Design review of a minibinder against a Crocosphaera HepT-like protein

The target was a HepT-like domain-containing protein from Crocosphaera, possibly a single domain of a longer chain.

Target sequence: MKTTKIKERIRQELLEIRETIETTQSYLKKLEEPSSQPYQDALIMAISLCLHSFYTGVERIFQFIARFIDYVEPTGESWHQKLLEQMTLTVPDVRSQVISLSTQTSLDEFRRFRHVVRSVYAYKLEIEPVLELANKATILSQTLEREVNLFLESLP

Starting binder, a 63-residue minibinder: RPELTPKELEELETASFEDPKDAQLRRNAKEAPQALKEGGPEGLVAIVKKNQEQAAKDQEAAQ

This is the structural model for those sequences.
Amino acid sequence: MKTTKIKERIRQELLEIRETIETTQSYLKKLEEPSSQPYQDALIMAISLCLHSFYTGVERIFQFIARFIDYVEPTGESWHQKLLEQMTLTVPDVRSQVISLSTQTSLDEFRRFRHVVRSVYAYKLEIEPVLELANKATILSQTLEREVNLFLESLP
Amino acid sequence: RPELTPKELEELETASFEDPKDAQLRRNAKEAPQALKEGGPEGLVAIVKKNQEQAAKDQEAAQ
Repeated sequence: MKTTKIKERIRQELLEIRETIETTQSYLKKLEEPSSQPYQDALIMAISLCLHSFYTGVERIFQFIARFIDYVEPTGESWHQKLLEQMTLTVPDVRSQVISLSTQTSLDEFRRFRHVVRSVYAYKLEIEPVLELANKATILSQTLEREVNLFLESLP
Repeated sequence: RPELTPKELEELETASFEDPKDAQLRRNAKEAPQALKEGGPEGLVAIVKKNQEQAAKDQEAAQ
């Protein structure tokens, strides 16, 4: 069944996202240790990679939904932003809302951060903005998982 | 409700539509914890520096 395979794949992504968040938390704890000071920049970059993986994992879930459930994929320069917007819509006779508007707003912050990590200057990341996003990601991931699971349960 | 075609199943399983640079960054993120376990702080620094150097080369090539 097509829907069963799509659900399985999305649940696999949700598990990987959870692992990424757990890894992020582990790095945050290491930053609190005095012995981490010589490699603080490496830990910040590692956290930044986790935040990138968190967002691109979420985006991949939404691409599966857009491609295999909606059969409508956004295009153009702003397609990443349009994809998040698409996931807030109820599509009559097709599917319920995937995420709330508040979740979309929170994810948009990580969408913008993805561009930073992809650039050569990502290794010059300011510590405090990265830590702020890391803490936000912990909370957001729980909300996201709840919303996506409710969506999956609404599918046939 | 129709079954996935072989192409669609491949796209679902591999996420072949994913940007190659995003995919590489995800692999780097997955490798970092093991690098830390095996090489300690130096292992983590090496993975992060390797990623930074590759990104700089990619940026230069794109210009």

The site was a long, mostly helical face of the target. Phe64 and Phe68 formed an aromatic patch at one end. The middle held His52, Leu49 and the positively charged Arg60, Arg114 and Arg118, while Tyr39, Ala42 and Leu43 lay at the other end.

All structures and binding effects described here, however plausible, were computed and not measured. Each candidate was made from the baseline, meaning the best design up to that point, and compared with it. Every change was to the binder.

Candidate 1 carried K21I and A29R, both in the second helix. Lys21 had rested on target Arg118 and hydrogen-bonded to its backbone, and Ala29 had touched target Leu49. Given these changes, the candidate was expected to bind about as well as the baseline, and it was not kept. Ile21 lost the hydrogen bond, while Arg29 added a salt bridge to target Glu16, a hydrogen bond to Ser53 and contact with Cys50. Gain and loss may have cancelled.

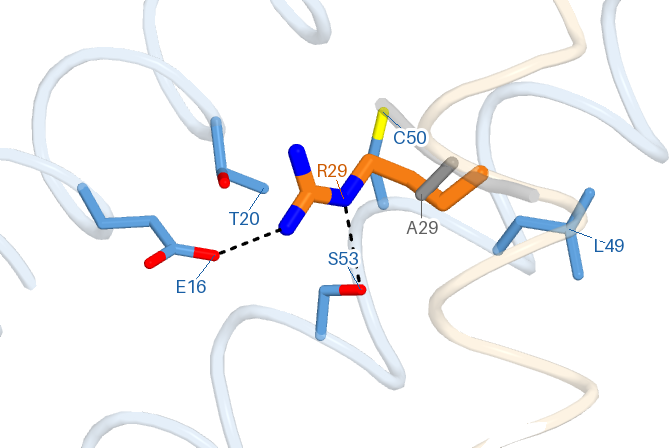
A29R near target Glu16, Leu49, Cys50 and Ser53, with the old side chain in gray, the new one in orange and target residues in blue. Here and below, any dashes link polar atoms that lie close in one sampled model; the description keeps to bonds found in a majority of the models.

Candidate 2 carried D22I in the second helix. Asp22 had formed salt bridges with target Arg114 and Arg118, hydrogen-bonded to His52 and touched Thr56. The binder's predicted grip was greatly loosened, and the change was dropped. No reliable bound arrangement emerged, so the new contacts were unknown. Isoleucine has neither charge nor a hydrogen-bonding side chain, and it probably left this polar cluster without a partner.

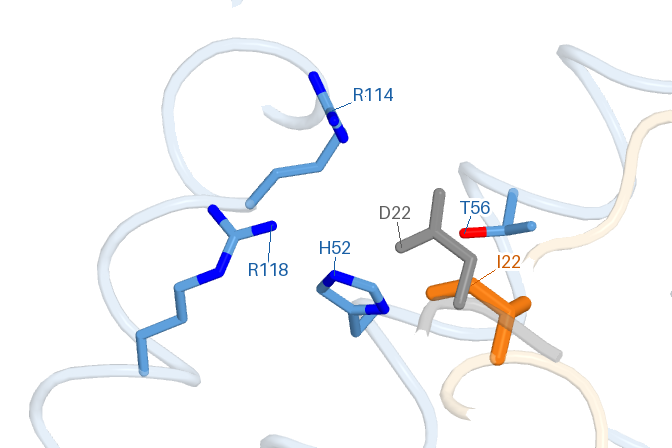
D22I beside target His52, Thr56, Arg114 and Arg118.

Candidate 3 combined L4Y in the opening loop with P41L in the third helix. Leu4 had touched target Lys2, and Pro41 had touched target Tyr39. The pair was predicted to enhance affinity and became the baseline. Tyr4 added packing against target Phe68 and a hydrogen bond to its backbone, while Leu41 reached beyond Tyr39 to Ser36 and Leu43. Both larger side chains covered more target surface, a plausible source of the gain, but this comparison could not divide the credit.

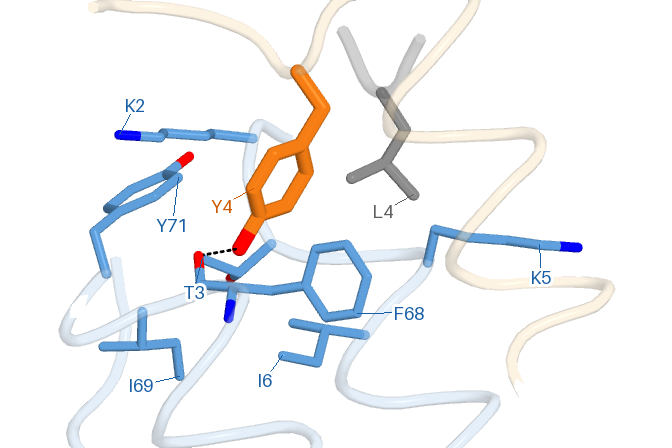
L4Y near target Lys2, Phe68 and Tyr71.

Candidate 4 made the reversal Y4L, removing the tyrosine that had contacted target Lys2 and Phe68. It was expected to equal the baseline in binding, so Tyr4 stayed. Leu4 lay against target Lys2 and Lys5, and binder Glu11 regained a salt bridge to target Arg67. Since the tyrosine could go at no clear cost, P41L probably supplied most of the previous gain.

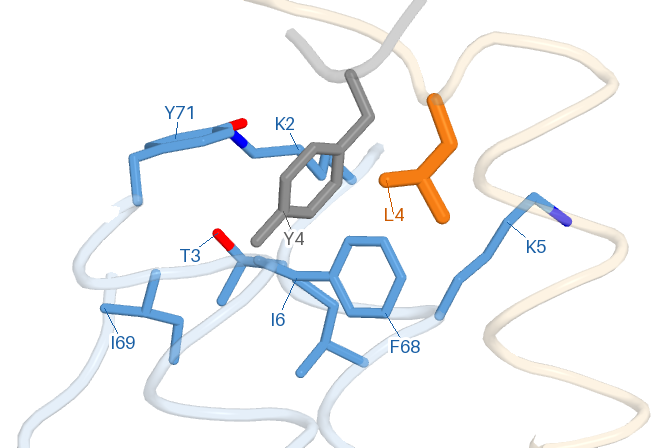
Y4L near target Lys2, Lys5 and Phe68.

Candidate 5 paired L12V in the first helix with D19E in the following loop. Leu12 had sat against target Lys5, Ile6, Phe64 and Phe68, and Asp19 had bridged to target Arg114 and Arg118. The modelled grip was loosened, and neither change was kept. Val12 no longer reached Phe64, and Glu19 held only Arg118. Valine's poor fit to helices or glutamate's extra length could have been responsible; the two were not separated.

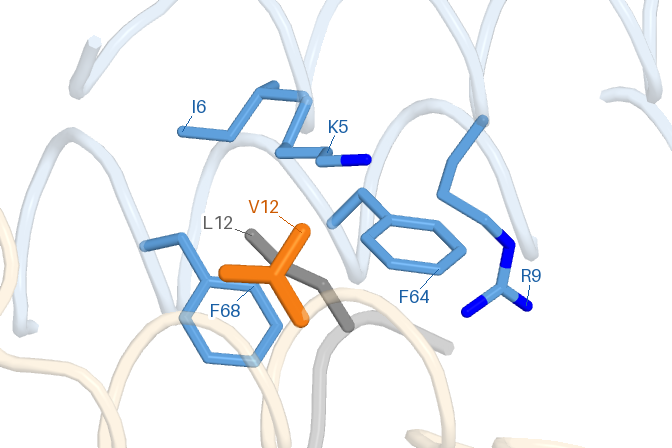
L12V among target Lys5, Ile6, Arg9, Phe64 and Phe68.

Candidate 6 carried P33A in the second helix, where the proline had only grazed target Thr23 and Tyr27. The change was rated affinity-enhancing in the prediction and joined the baseline. The backbone of Ala33 hydrogen-bonded to target Tyr27, and binder Asn28 came against target Leu49. Proline lacks an amide hydrogen and strains helices, so replacing it probably freed the backbone to bond and let the helix settle.

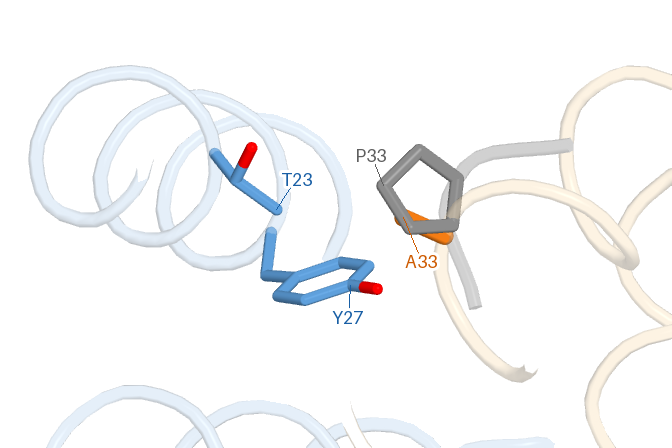
P33A beside target Thr23 and Tyr27.

Candidate 7 carried L25M and K30F in the second helix. Leu25 had nestled among target Leu49, His52, Val117 and Arg118, and Lys30 had paired with target Glu16. Binding was expected to match the baseline, which stood. Met25 kept leucine's partners and added target Tyr121, whereas Phe30 found no lasting contact. Either the salt bridge mattered little or methionine's reach compensated for it.

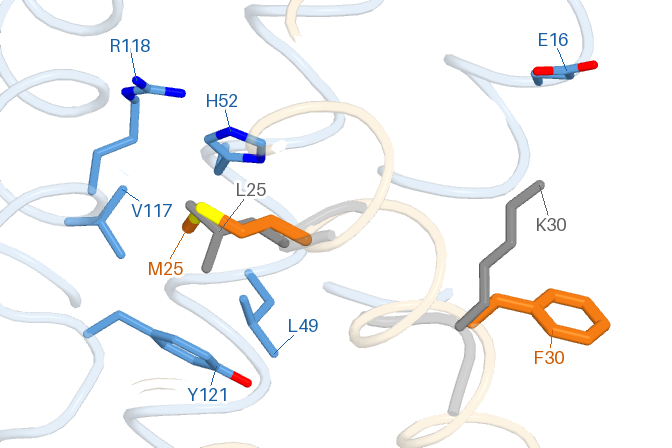
L25M and K30F with target Glu16, Leu49, His52, Val117, Arg118 and Tyr121.

Candidate 8 combined R26H in the second helix with L41Y in the third. Arg26 had lain against the like-charged target Arg60, and Leu41 against target Ser36, Tyr39 and Leu43. The predicted grip stayed much as it was, and the pair was set aside. His26 hydrogen-bonded to target Ser53, and Tyr41 extended to target Lys30, but binder Asp19 lost its bridge to target Arg114. That loss may have offset any relief from charge repulsion.

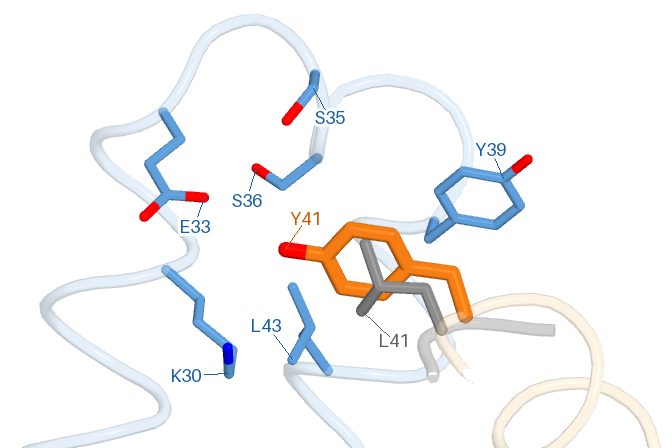
L41Y near target Lys30, Ser36, Tyr39 and Leu43.

Candidate 9 carried Q59N near the end of the third helix, where glutamine had brushed target Tyr121. The change was computed to be affinity-neutral and was not adopted. Asn59 merely skimmed target Val120, suggesting that this position was too peripheral for a shorter amide to matter.

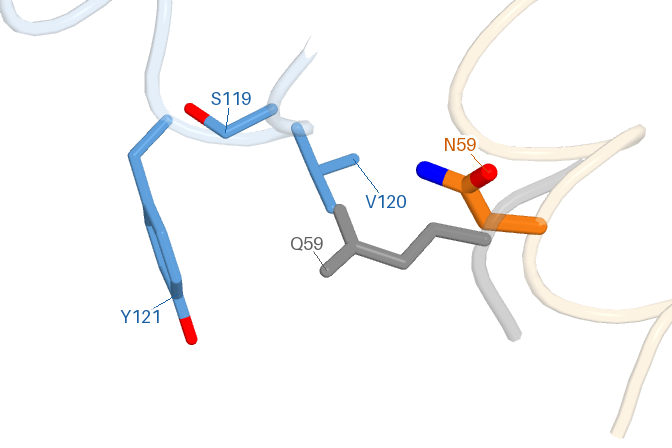
Q59N near target Val120 and Tyr121.

Candidate 10 joined Y4L with E31Q in the second helix. Tyr4 had contacted target Lys2 and Phe68, while Glu31 had no stable partner on the target. The candidate was expected to bind on a par with the baseline and did not replace it. Leu4 again favored target Lys2 and Lys5, and Gln31 stayed unengaged. As in candidate 4, the tyrosine appeared dispensable.

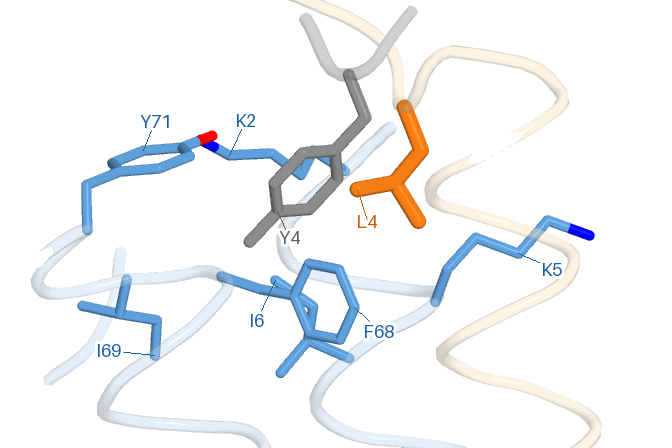
Y4L with target Lys2, Lys5, Ile6 and Phe68.

Candidate 11 carried Q52M in the third helix. Gln52 had made glancing contact with target Met45, Tyr121, Ala122 and Tyr123. The modelled grip was essentially unchanged, so glutamine remained. Met52 only grazed Met45 and apparently buried too little surface to profit from being nonpolar.

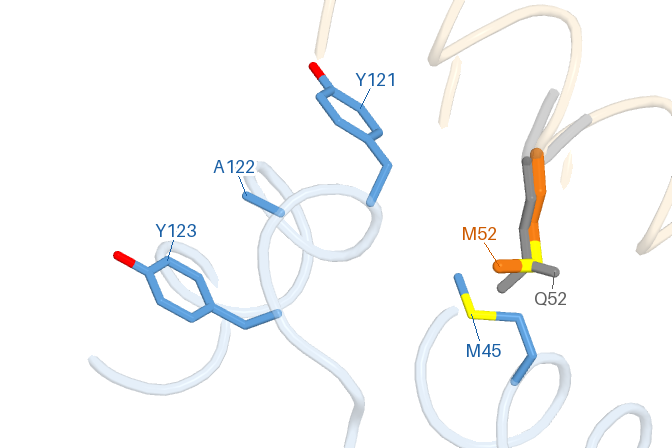
Q52M near target Met45, Tyr121, Ala122 and Tyr123.

Candidate 12 combined R1K at the chain's start with L44R in the third helix. Arg1 had rested on target Tyr71, and Leu44 on target Ala42 and Leu43. The pair was predicted to reduce affinity sharply and was discarded. Lys1 made a backbone hydrogen bond to target Lys2, while Arg44 left the nonpolar patch and just reached target Tyr27 and Lys30. Binder Leu25 and Asn28 also lost packing. Placing a charge on a hydrophobic surface seemed the likelier cause, although L44R was not tested alone.

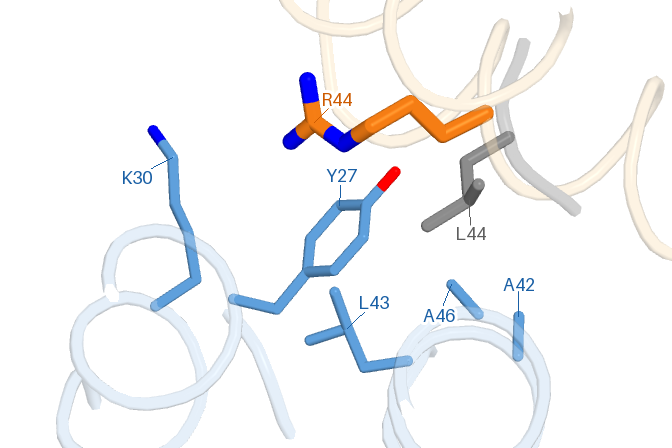
L44R with target Tyr27, Lys30, Ala42, Leu43 and Ala46.

Candidate 13 carried E3S in the opening loop and L36Q in the second helix. Glu3 had scarcely met target Lys2, and Leu36 had leaned on target Tyr27 and Lys30. Binding was expected to be level with the baseline, and neither change was retained. Ser3 remained marginal, and Gln36 kept only the Lys30 contact. Both positions probably lay at the rim, where polar side chains are easily accepted.

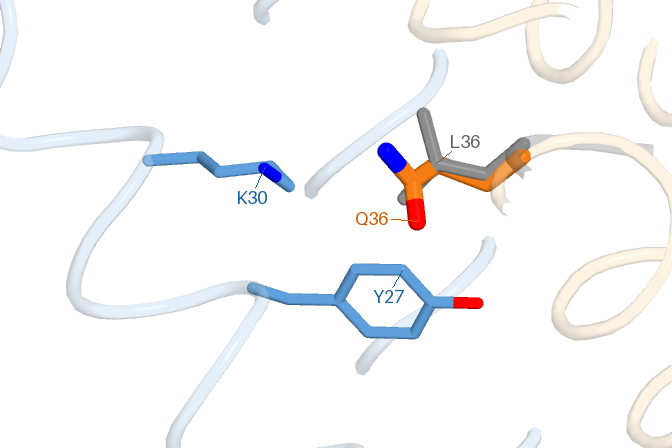
L36Q beside target Tyr27 and Lys30.

Candidate 14 paired L12A in the first helix with F17L in the next loop. Leu12 had contacted target Ile6, Arg9, Phe64 and Phe68, and Phe17 had covered target Gln63, Phe64 and Arg67. The predicted grip held roughly steady, and the baseline stood. Ala12 kept only Phe68, and Leu17 touched its neighbors lightly. The thinner contacts did not explain the result. It did suggest that lost bulk at position 12 was not enough to account for candidate 5, leaving D19E or valine's branching as suspects.

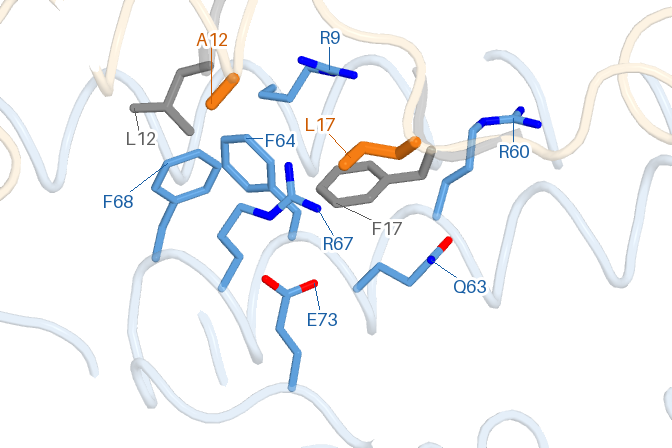
F17L and L12A with target Arg9, Arg60, Gln63, Phe64, Arg67 and Phe68.

Candidate 15 carried L12M in the first helix and A33Y in the second. Leu12 had packed against target Ile6, Phe64 and Phe68, and the Ala33 backbone had bonded to target Tyr27. The pair was predicted to be affinity-neutral and was not kept. Met12 preserved that packing and added target Lys5. Tyr33 retained the backbone bond and lay against target Thr23 and Tyr27, consistent with a free backbone amide mattering more here than side-chain size.

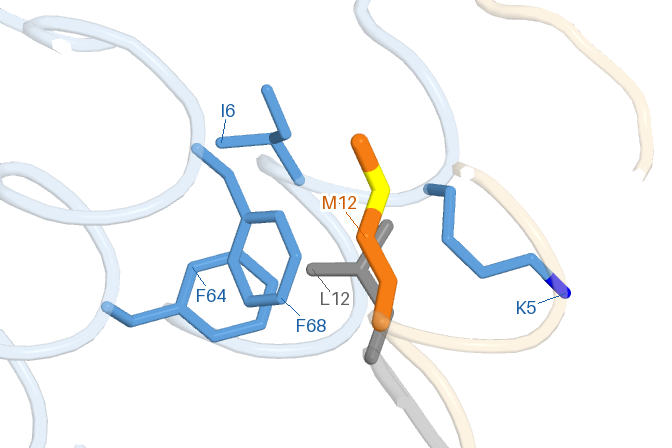
L12M among target Lys5, Ile6, Phe64 and Phe68.

Candidate 16 combined E18D, in the loop before the second helix, with E42Y in the third. Glu18 had formed a salt bridge with target Arg60, and Glu42 had packed against and hydrogen-bonded to target Tyr39. The candidate was expected to rival the baseline without surpassing it and was set aside. Asp18 kept the bridge, while Tyr42 made only faint contact with Tyr39. Either acid seemed to serve at position 18, and the lost hydrogen bond appeared minor.

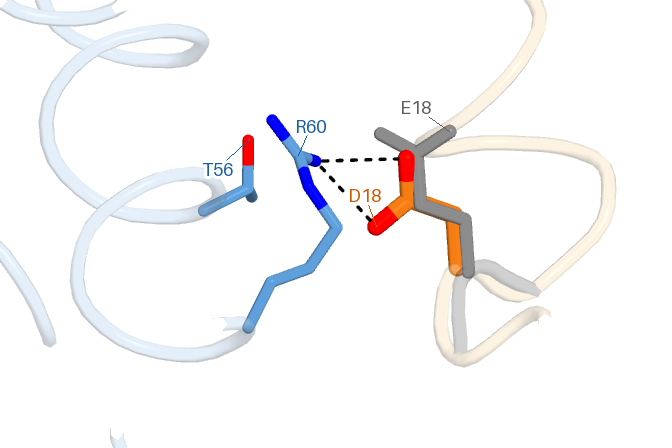
E18D beside target Thr56 and Arg60.

Candidate 17 carried L36A in the second helix, trimming the leucine that had touched target Tyr27 and Lys30. The computed grip was about the same, and leucine stayed. Ala36 only brushed Tyr27, while binder Leu44 picked up target Ala46. Together with candidate 13, this suggested that position 36 contributed little.

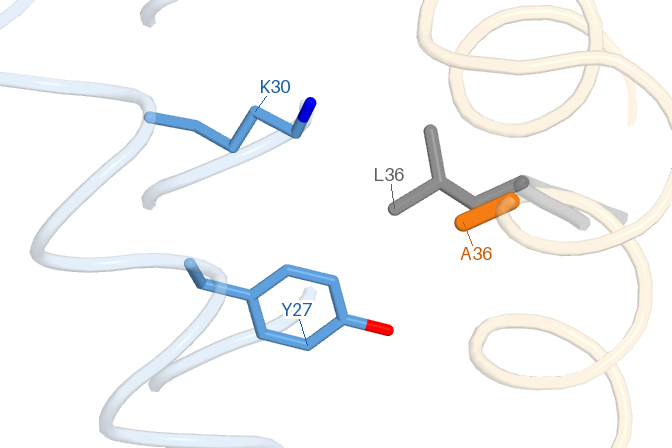
L36A beside target Tyr27 and Lys30.

The best design overall was candidate 6, carrying L4Y, P33A and P41L. It was predicted to bind far better than the starting binder, with a confidently modelled interface.

Final binder: RPEYTPKELEELETASFEDPKDAQLRRNAKEAAQALKEGGLEGLVAIVKKNQEQAAKDQEAAQ

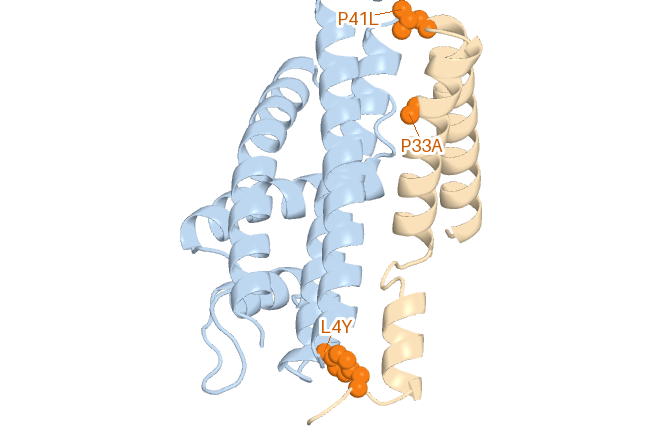
The whole final complex, with the target in pale blue, the binder in pale orange and side chains that differ from the start as orange spheres.

Taken together, the predictions favored an acidic center flanked by nonpolar packing. Binder Asp22, facing target His52, Arg114 and Arg118, was the clearest requirement. Aspartate was also the safer choice at position 19, while either acid at 18 paired with target Arg60. Leucine or methionine at 25 suited target Leu49. In the third helix, the models favored leucine at 44 against target Ala42 and Leu43, and a large side chain such as leucine or tyrosine at 41 beside target Tyr39. Position 33 did best with a residue whose backbone could bond to target Tyr27.

Binder positions 4, 12 and 17 covered the target's aromatic patch but tolerated several substitutions, as did positions 3, 31, 36, 52 and 59. The predictions argued against a hydrophobic residue at 22, proline at 33 and probably at 41, and the pairing of L12V with D19E. They also disfavored arginine at 44, with the caveat that it was seen only alongside R1K.